The target is the pentacotripeptide-repeat region of a PRORP domain-containing protein from flowering plants: MIRSGCHPNEETFNVLISAFCKNEDFDGAVQVLREMVRRSVPFDSRTVHQVCNGLEHQGKYQLAKELLKELEAKKFLQEPLGN

The starting binder is an antibody Fv with heavy and light variable domains: VH: EVQLVESGGGLVQPGRSLRLSCAASGFISLLDIEHWVRQAPGKGLEWVSGITILNGKTDYADSVKGRFTISRDNAKNSLYLQMNSLRAEDTALYYCAKSLLPFGGVPIGNYYWGQGTLVTVSS VL: DIQMTQSPSSLSASVGDRVTITCRASQSIGNYLNWFQHKPGKAPKLLIYGASNLQSGVPSRFSGSGSGTDFTLTISSLQPEDFATYYCQQSITSTPHTFGQGTKLEIK

Numbering is sequential along each chain. Antibody residues are marked heavy or light, and unmarked residues belong to the target. The site spans a helical face, including His49, Glu56, Leu68 and Glu72, and the loop that begins near Phe76. The heavy CDRs supply most of the starting contacts, with CDR-L3 touching the loop.

Every structure and binding effect here is a model's estimate, and none has been measured. Each design is compared with the parent sequence, the best so far.

## Design 1

Problem: What follows from changing heavy Leu54 to Ile in CDR-H2 and heavy Pro102 to Gly in CDR-H3?

Solution: Computed binding goes down. In the parent, heavy Leu54 rests against Leu68 and Lys69, while heavy Pro102 meets Leu77 and shares a backbone hydrogen bond with Gln78. The variant has no reliable pose. Earlier side-chain branching or a floppier loop could be responsible.

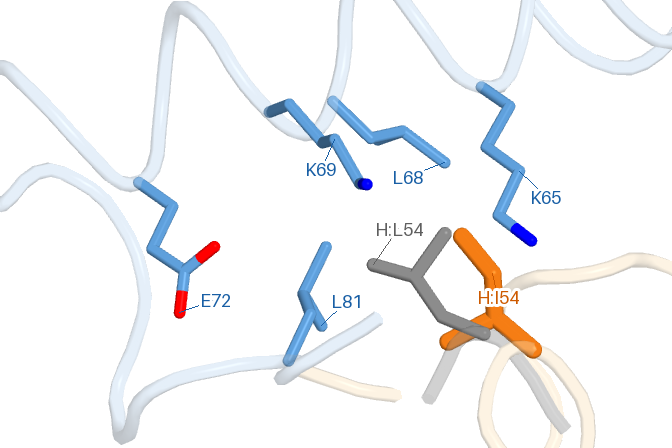
Heavy Leu54 to Ile near Leu68 and Lys69, with the old side chain gray, the new one orange and target residues blue. In every panel, a dashed line is a polar contact in that particular model; only those that persist from model to model count as bonds in the text.

## Design 2

Problem: How does the antibody fare with heavy Leu31 to Phe and heavy Gly104 to Lys?

Solution: It is expected to be a much weaker binder. Heavy Leu31 of CDR-H1 normally fits among His49, Cys52 and Leu68, and heavy Gly104 bonds backbone to backbone with Phe76. Both substitutions add bulk, so crowding may explain why the variant cannot be placed confidently.

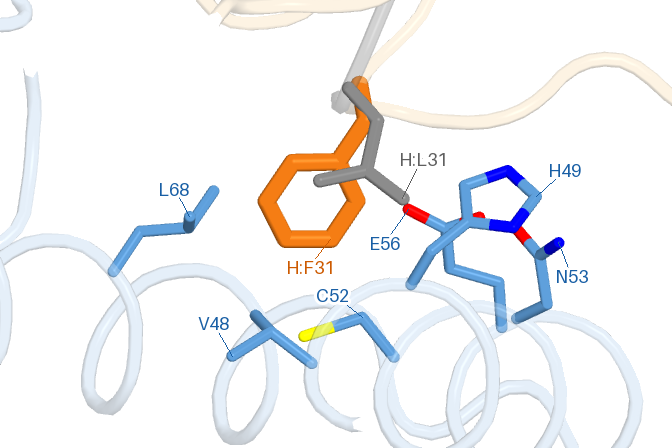
Heavy Leu31 to Phe near His49, Cys52 and Leu68.

## Design 3

Problem: What is the effect of light Tyr32 to Phe in CDR-L1, with light Ile92 to Tyr and light Thr93 to Tyr in CDR-L3?

Solution: The combination is predicted to be advantageous and becomes the parent sequence. Light position 32 goes from grazing Gln78 to lying against it, and light 93 shifts from Glu79 and Pro80 to Gln78 too. Light 92 stays marginal, brushing Pro80 instead of Gln78, while heavy Phe103 gains His49. Aromatic faces may suit the flat glutamine amide, though no substitution can be credited alone.

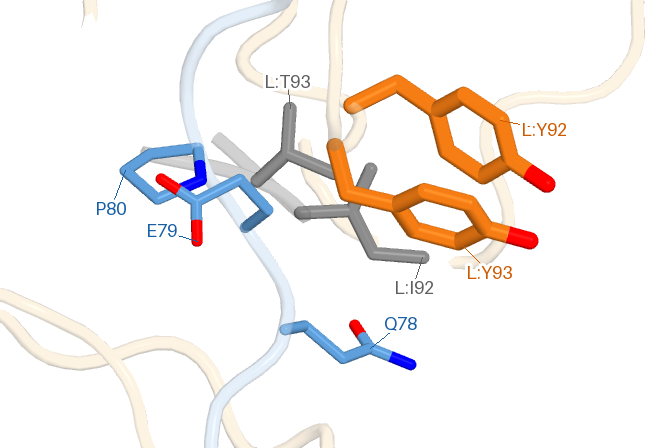
Light Thr93 to Tyr and light Ile92 to Tyr beside Gln78, Glu79 and Pro80.

## Design 4

Problem: What happens with heavy Thr58 to Asn and heavy Val106 to Pro?

Solution: A weaker binder is expected. Heavy 58 gives up its faint contact with Leu81 through Asn83. Heavy 106 trades a backbone hydrogen bond to Ser45 for contact with Asp44, and heavy Phe103 loses His49. Proline's constrained backbone may reshape CDR-H3.

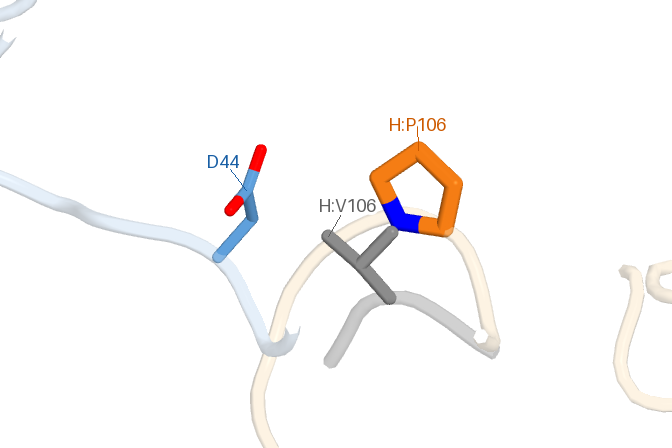
Heavy Val106 to Pro near Asp44, with the old binder overlaid on the new pose.

## Design 5

Problem: How do heavy Phe27 to Asn, heavy Ser29 to Trp and light Tyr92 to Gly affect binding?

Solution: Computed binding falls sharply, and the pose becomes uncertain. In the parent's CDR-H1, heavy Phe27 covers Glu56 and His57, and heavy Ser29 hydrogen-bonds to Glu56. Since light Tyr92 only skims Pro80, disruption around Glu56 is the likelier cause.

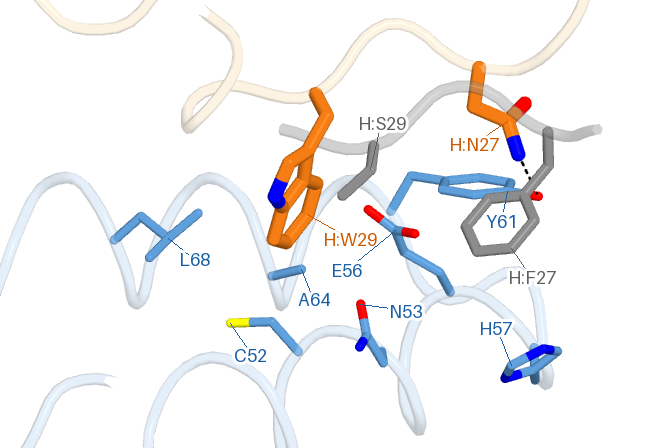
Heavy Ser29 to Trp and heavy Phe27 to Asn near Glu56, His57 and Tyr61.

## Design 6

Problem: What about heavy Phe27 to Gly, heavy Ser29 to Asn and light Tyr93 to Leu?

Solution: This set is predicted to be very damaging. It removes the rings lying against Glu56 and His57 on one side and Gln78 on the other. Asparagine can donate a hydrogen bond, but perhaps not with serine's geometry. No dependable pose is available to check this.

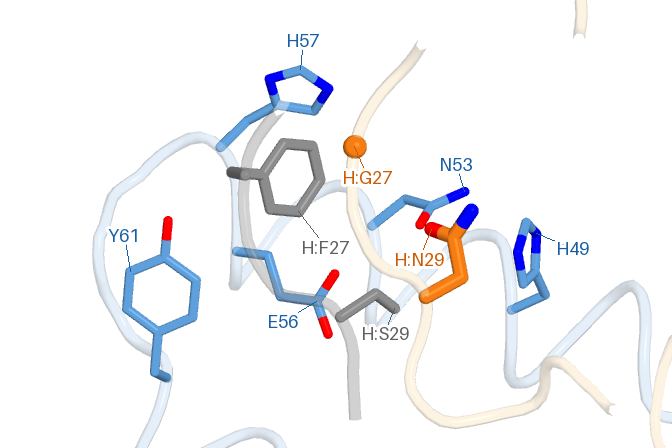
Heavy Ser29 to Asn and heavy Phe27 to Gly near Asn53, Glu56 and His57.

## Design 7

Problem: What results from heavy Phe27 to Tyr, heavy Asn55 to Tyr and light Phe32 to Leu?

Solution: The design is expected to bind far more weakly, and its placement is unresolved. Heavy 27 merely adds a hydroxyl, but heavy 55 puts a large ring where a compact amide bonded to Glu72 and Glu79. Light 32 also loses its ring beside Gln78. These effects cannot be separated here.

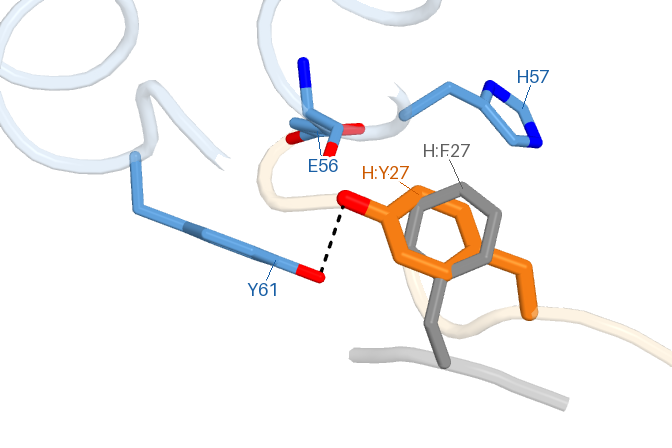
Heavy Phe27 to Tyr near Glu56, His57 and Tyr61.

## Design 8

Problem: Within CDR-H1, what do heavy Ser29 to Leu and heavy Ile33 to Leu do?

Solution: Computed binding drops steeply, leaving no trustworthy pose. Leucine cannot reproduce the serine hydroxyl's bond to Glu56, which plausibly costs more than reshaping heavy Ile33 against Pro80. The smaller change could still contribute.

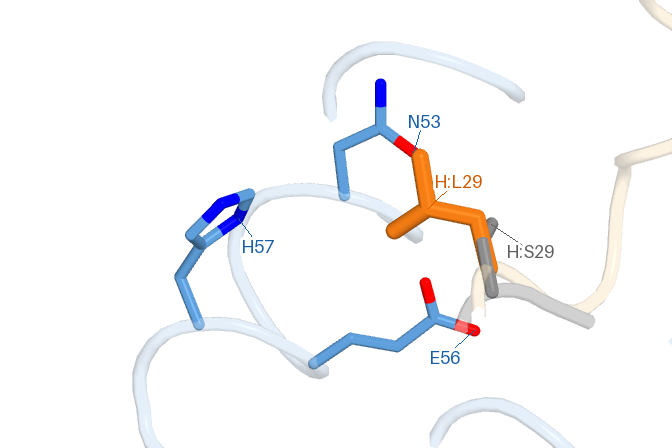
Heavy Ser29 to Leu near Asn53, Glu56 and His57.

## Design 9

Problem: What is predicted for heavy Asn55 to Ile, heavy Asp59 to Ser and heavy Phe103 to His?

Solution: A much weaker binder is expected, with no settled pose. Isoleucine cannot keep heavy Asn55's bonds to Glu72 and Glu79, and serine may fall short of heavy Asp59's partner, the Gly82 backbone. Histidine brings polarity to a largely hydrophobic patch formed by Val48, Leu68, Leu71 and Leu77. Any of these could hurt.

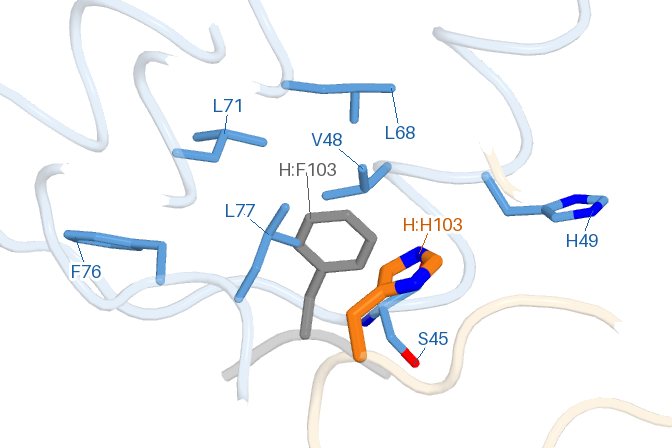
Heavy Phe103 to His among Val48, Leu68, Leu71 and Leu77.

## Design 10

Problem: What does light Phe32 to Leu do by itself?

Solution: It is predicted to be damaging. Both side chains reach Gln78, so the contacts alone do not explain the decline. A flat ring may cover the glutamine, or support neighbouring antibody loops, better than leucine does.

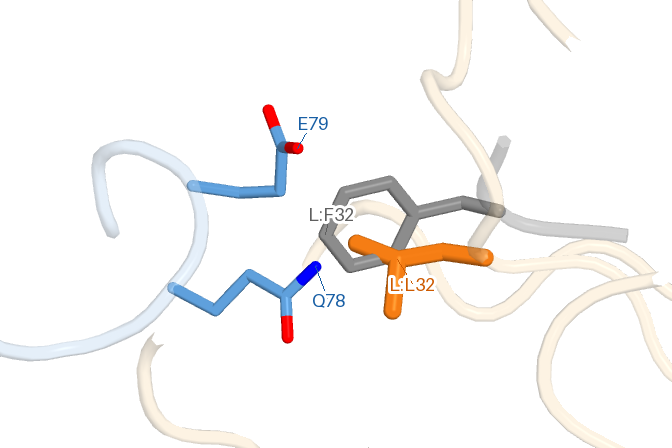
Light Phe32 to Leu beside Gln78 and Glu79.

## Design 11

Problem: How do heavy Leu30 to His, heavy Asn55 to His and heavy Lys57 to Tyr play out?

Solution: Computed binding goes down, and the antibody docks differently. Heavy 30 leaves Glu56, Ala64, Lys65 and Leu68 for Lys75, Pro80 and Leu81. Heavy 55 moves from Glu72 and Glu79 to Pro42 and Phe43, while heavy 57 swaps its Glu79 salt bridge for contacts with Glu10 and Asp44. Losing a hydrophobic anchor and a positive charge may undermine the original arrangement.

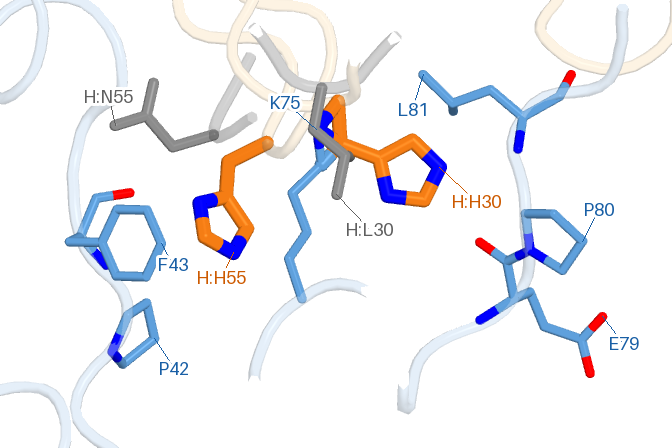
Heavy Leu30 to His and heavy Asn55 to His with Pro42, Phe43, Lys75, Pro80 and Leu81, the old binder overlaid on the new pose.

## Design 12

Problem: What comes of heavy Gly50 to Ala, heavy Thr52 to Val and light Phe32 to Asn?

Solution: Together they are predicted to be severely damaging, and the docking is uncertain. In CDR-H2, heavy Gly50 just reaches Leu81, and heavy Thr52 sits against Pro80 and Leu81. An added methyl or lost hydroxyl might disturb this fit. Light 32 also loses its ring, a change already unfavorable with leucine.

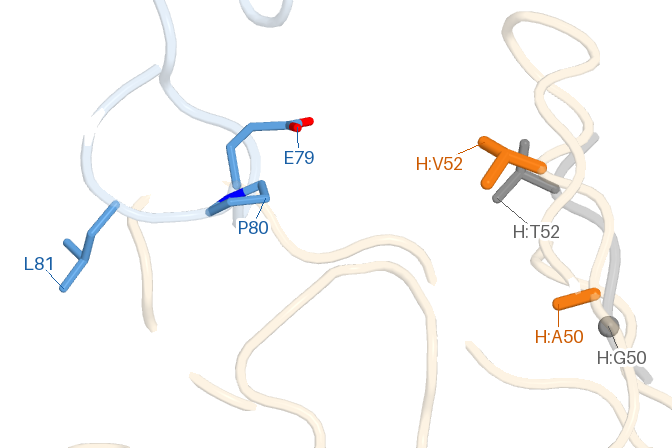
Heavy Thr52 to Val and heavy Gly50 to Ala near Glu79, Pro80 and Leu81.

## Design 13

Problem: What happens when heavy Leu101 in CDR-H3 changes to Phe?

Solution: Computed binding plunges. The leucine nestles against Leu77 and Pro80 while its backbone bonds to His49. Phenylalanine is also hydrophobic, yet yields no credible pose, suggesting that this space cannot take a broad, rigid ring.

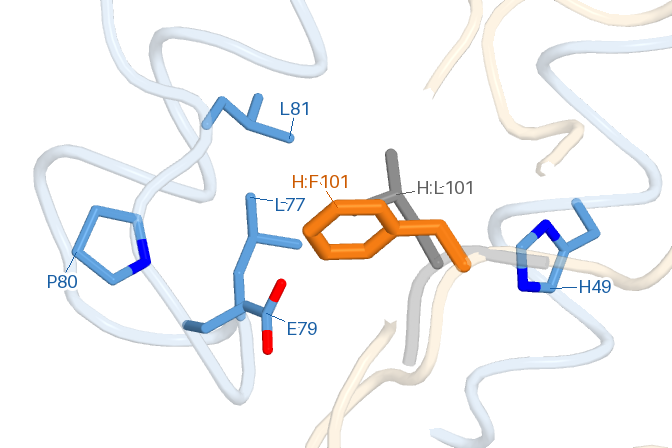
Heavy Leu101 to Phe near His49, Leu77 and Pro80.

## Design 14

Problem: How does heavy Leu54 to Phe compare with the parent?

Solution: It is expected to be a stronger binder and is carried forward. The ring keeps Leu68 and Lys69 and extends to Glu72 and Leu77, apparently bridging helix and loop. Heavy Thr52 gains a hydrogen bond to Glu79, heavy Lys57 a salt bridge with Glu72, and heavy Ile33 contact with Leu81. These seem to outweigh heavy Leu30 losing Leu68 and heavy Val106 losing its Ser45 bond.

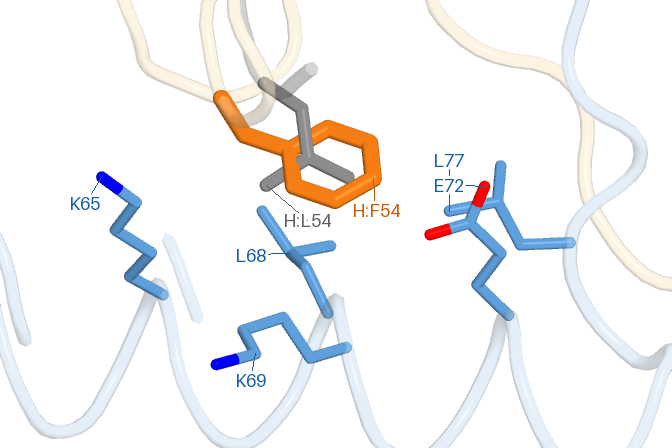
Heavy Leu54 to Phe among Leu68, Lys69, Glu72 and Leu77.

## Design 15

Problem: What follows from heavy Leu31 to Gly, heavy Thr52 to Asn and light Ser94 to Phe?

Solution: Far weaker binding is predicted, with no convincing pose. Glycine removes the side chain lodged among His49, Cys52 and Leu68, and asparagine may miss heavy Thr52's bond to Glu79. A ring at light 94 could obstruct its backbone bonds with Glu79 and Pro80. Their individual costs are unknown.

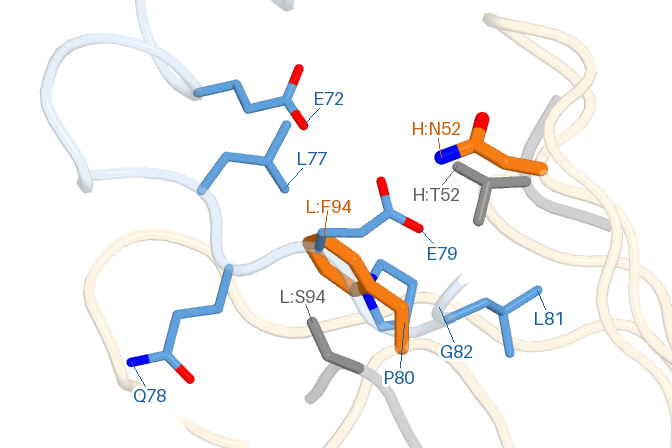
Light Ser94 to Phe and heavy Thr52 to Asn near Glu79, Pro80 and Leu81, with the variant overlaid on the earlier pose.

## Design 16

Problem: What is the effect of heavy Leu30 to Arg alone?

Solution: The substitution is predicted to be highly damaging. The leucine lies against Ala64 and Lys65, with its backbone bonded to Glu56. The variant's position is unclear, but a long, charged side chain probably suits neither the small alanine surface nor the like-charged lysine.

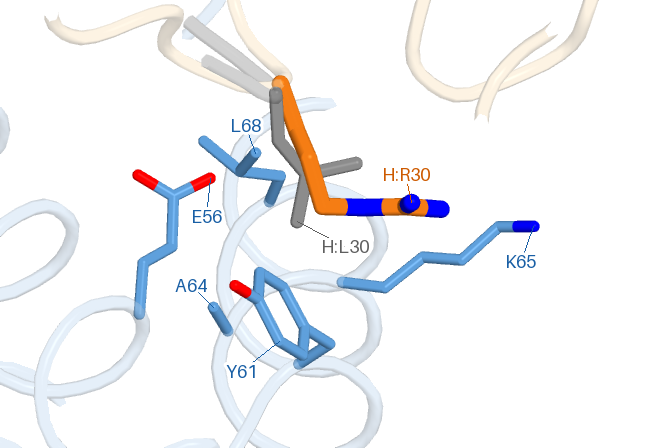
Heavy Leu30 to Arg near Glu56, Ala64 and Lys65, with the variant overlaid on the earlier pose.

## Design 17

Problem: How does CDR-H3 respond to heavy Phe103 to Ile and heavy Val106 to Ala?

Solution: Computed binding goes up, making this the parent sequence. Heavy 103 retains Val48, Leu77 and its backbone bond to Ser45, gaining Phe43 while releasing His49, Leu68 and Leu71. Heavy 106 loses a faint touch on Ser45, and heavy Trp47 loses Leu81. The contacts do not clearly explain the gain. A more compact loop may fit better, but either substitution could be responsible.

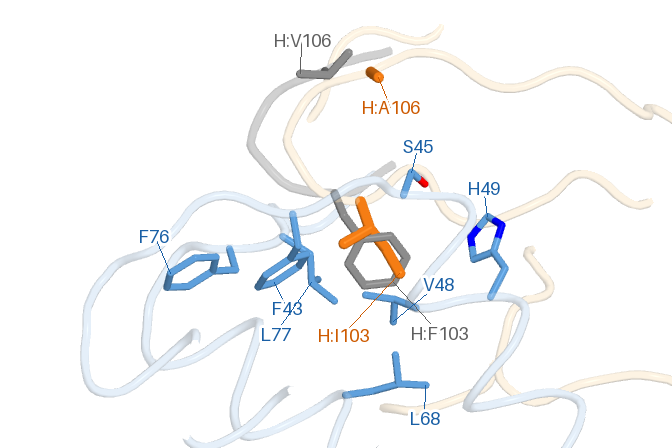
Heavy Phe103 to Ile and heavy Val106 to Ala near Phe43, Ser45, Val48 and Leu77.

## Design 18

Problem: What does heavy Asn55 to His do on its own?

Solution: It is predicted to be tolerated, with essentially unchanged binding, so the parent is kept. Histidine bonds to Glu72 but no longer to Glu79. Heavy Lys57 loses its Glu72 salt bridge and light Tyr93 loses Gln78. New contacts may compensate: heavy Phe27 with His57, heavy Ser29 with Asn53, and heavy Leu30 with Leu68.

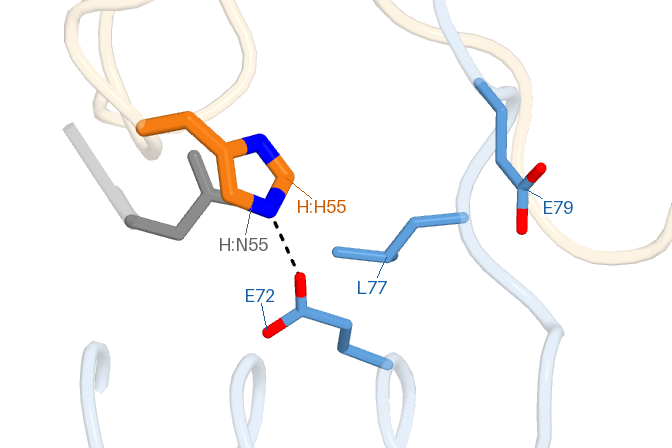
Heavy Asn55 to His near Glu72, Leu77 and Glu79.

## The resulting antibody

The best overall is design 17: VH: EVQLVESGGGLVQPGRSLRLSCAASGFISLLDIEHWVRQAPGKGLEWVSGITIFNGKTDYADSVKGRFTISRDNAKNSLYLQMNSLRAEDTALYYCAKSLLPIGGAPIGNYYWGQGTLVTVSS VL: DIQMTQSPSSLSASVGDRVTITCRASQSIGNFLNWFQHKPGKAPKLLIYGASNLQSGVPSRFSGSGSGTDFTLTISSLQPEDFATYYCQQSYYSTPHTFGQGTKLEIK

It carries heavy Phe54, Ile103 and Ala106 with light Phe32, Tyr92 and Tyr93. It is expected to be a much stronger binder than the start, although confidence in its modelled interface is moderate.

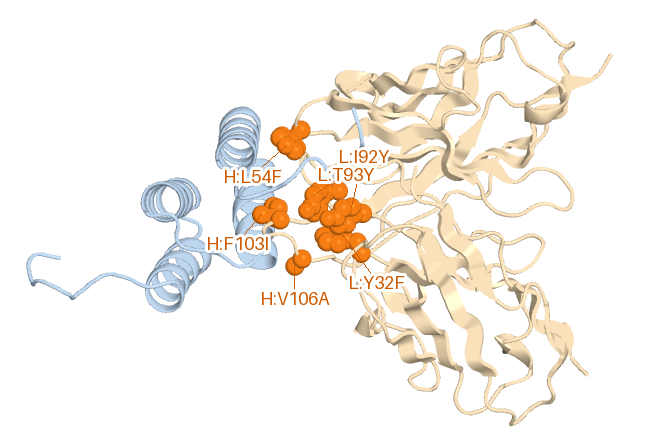
The final complex, with the target pale blue, the binder pale orange and side chains that differ from the start as orange spheres.

## What the target wants

The predictions favor hydrophobic side chains sized to their sites. Single substitutions give the clearest evidence: phenylalanine over leucine at heavy 54 and light 32, leucine over phenylalanine at heavy 101, and leucine over arginine at heavy 30. Combined changes also support isoleucine at heavy 103 alongside alanine at heavy 106, and tyrosine at light 93 beside Gln78.

The target's glutamates appear to want polar partners: heavy Ser29 for Glu56, and heavy Thr52, Asn55 and Lys57 for Glu72 and Glu79. Histidine also serves at heavy 55.

On less direct evidence, the predictions favor keeping heavy Phe27 and Leu31 against the helices, and small residues at heavy 104 and light 94, where the backbone bonds to the target loop. They argue against crowding those bonds, stripping hydrogen-bond donors from beside the glutamates, or placing polar and charged groups on the hydrophobic patches.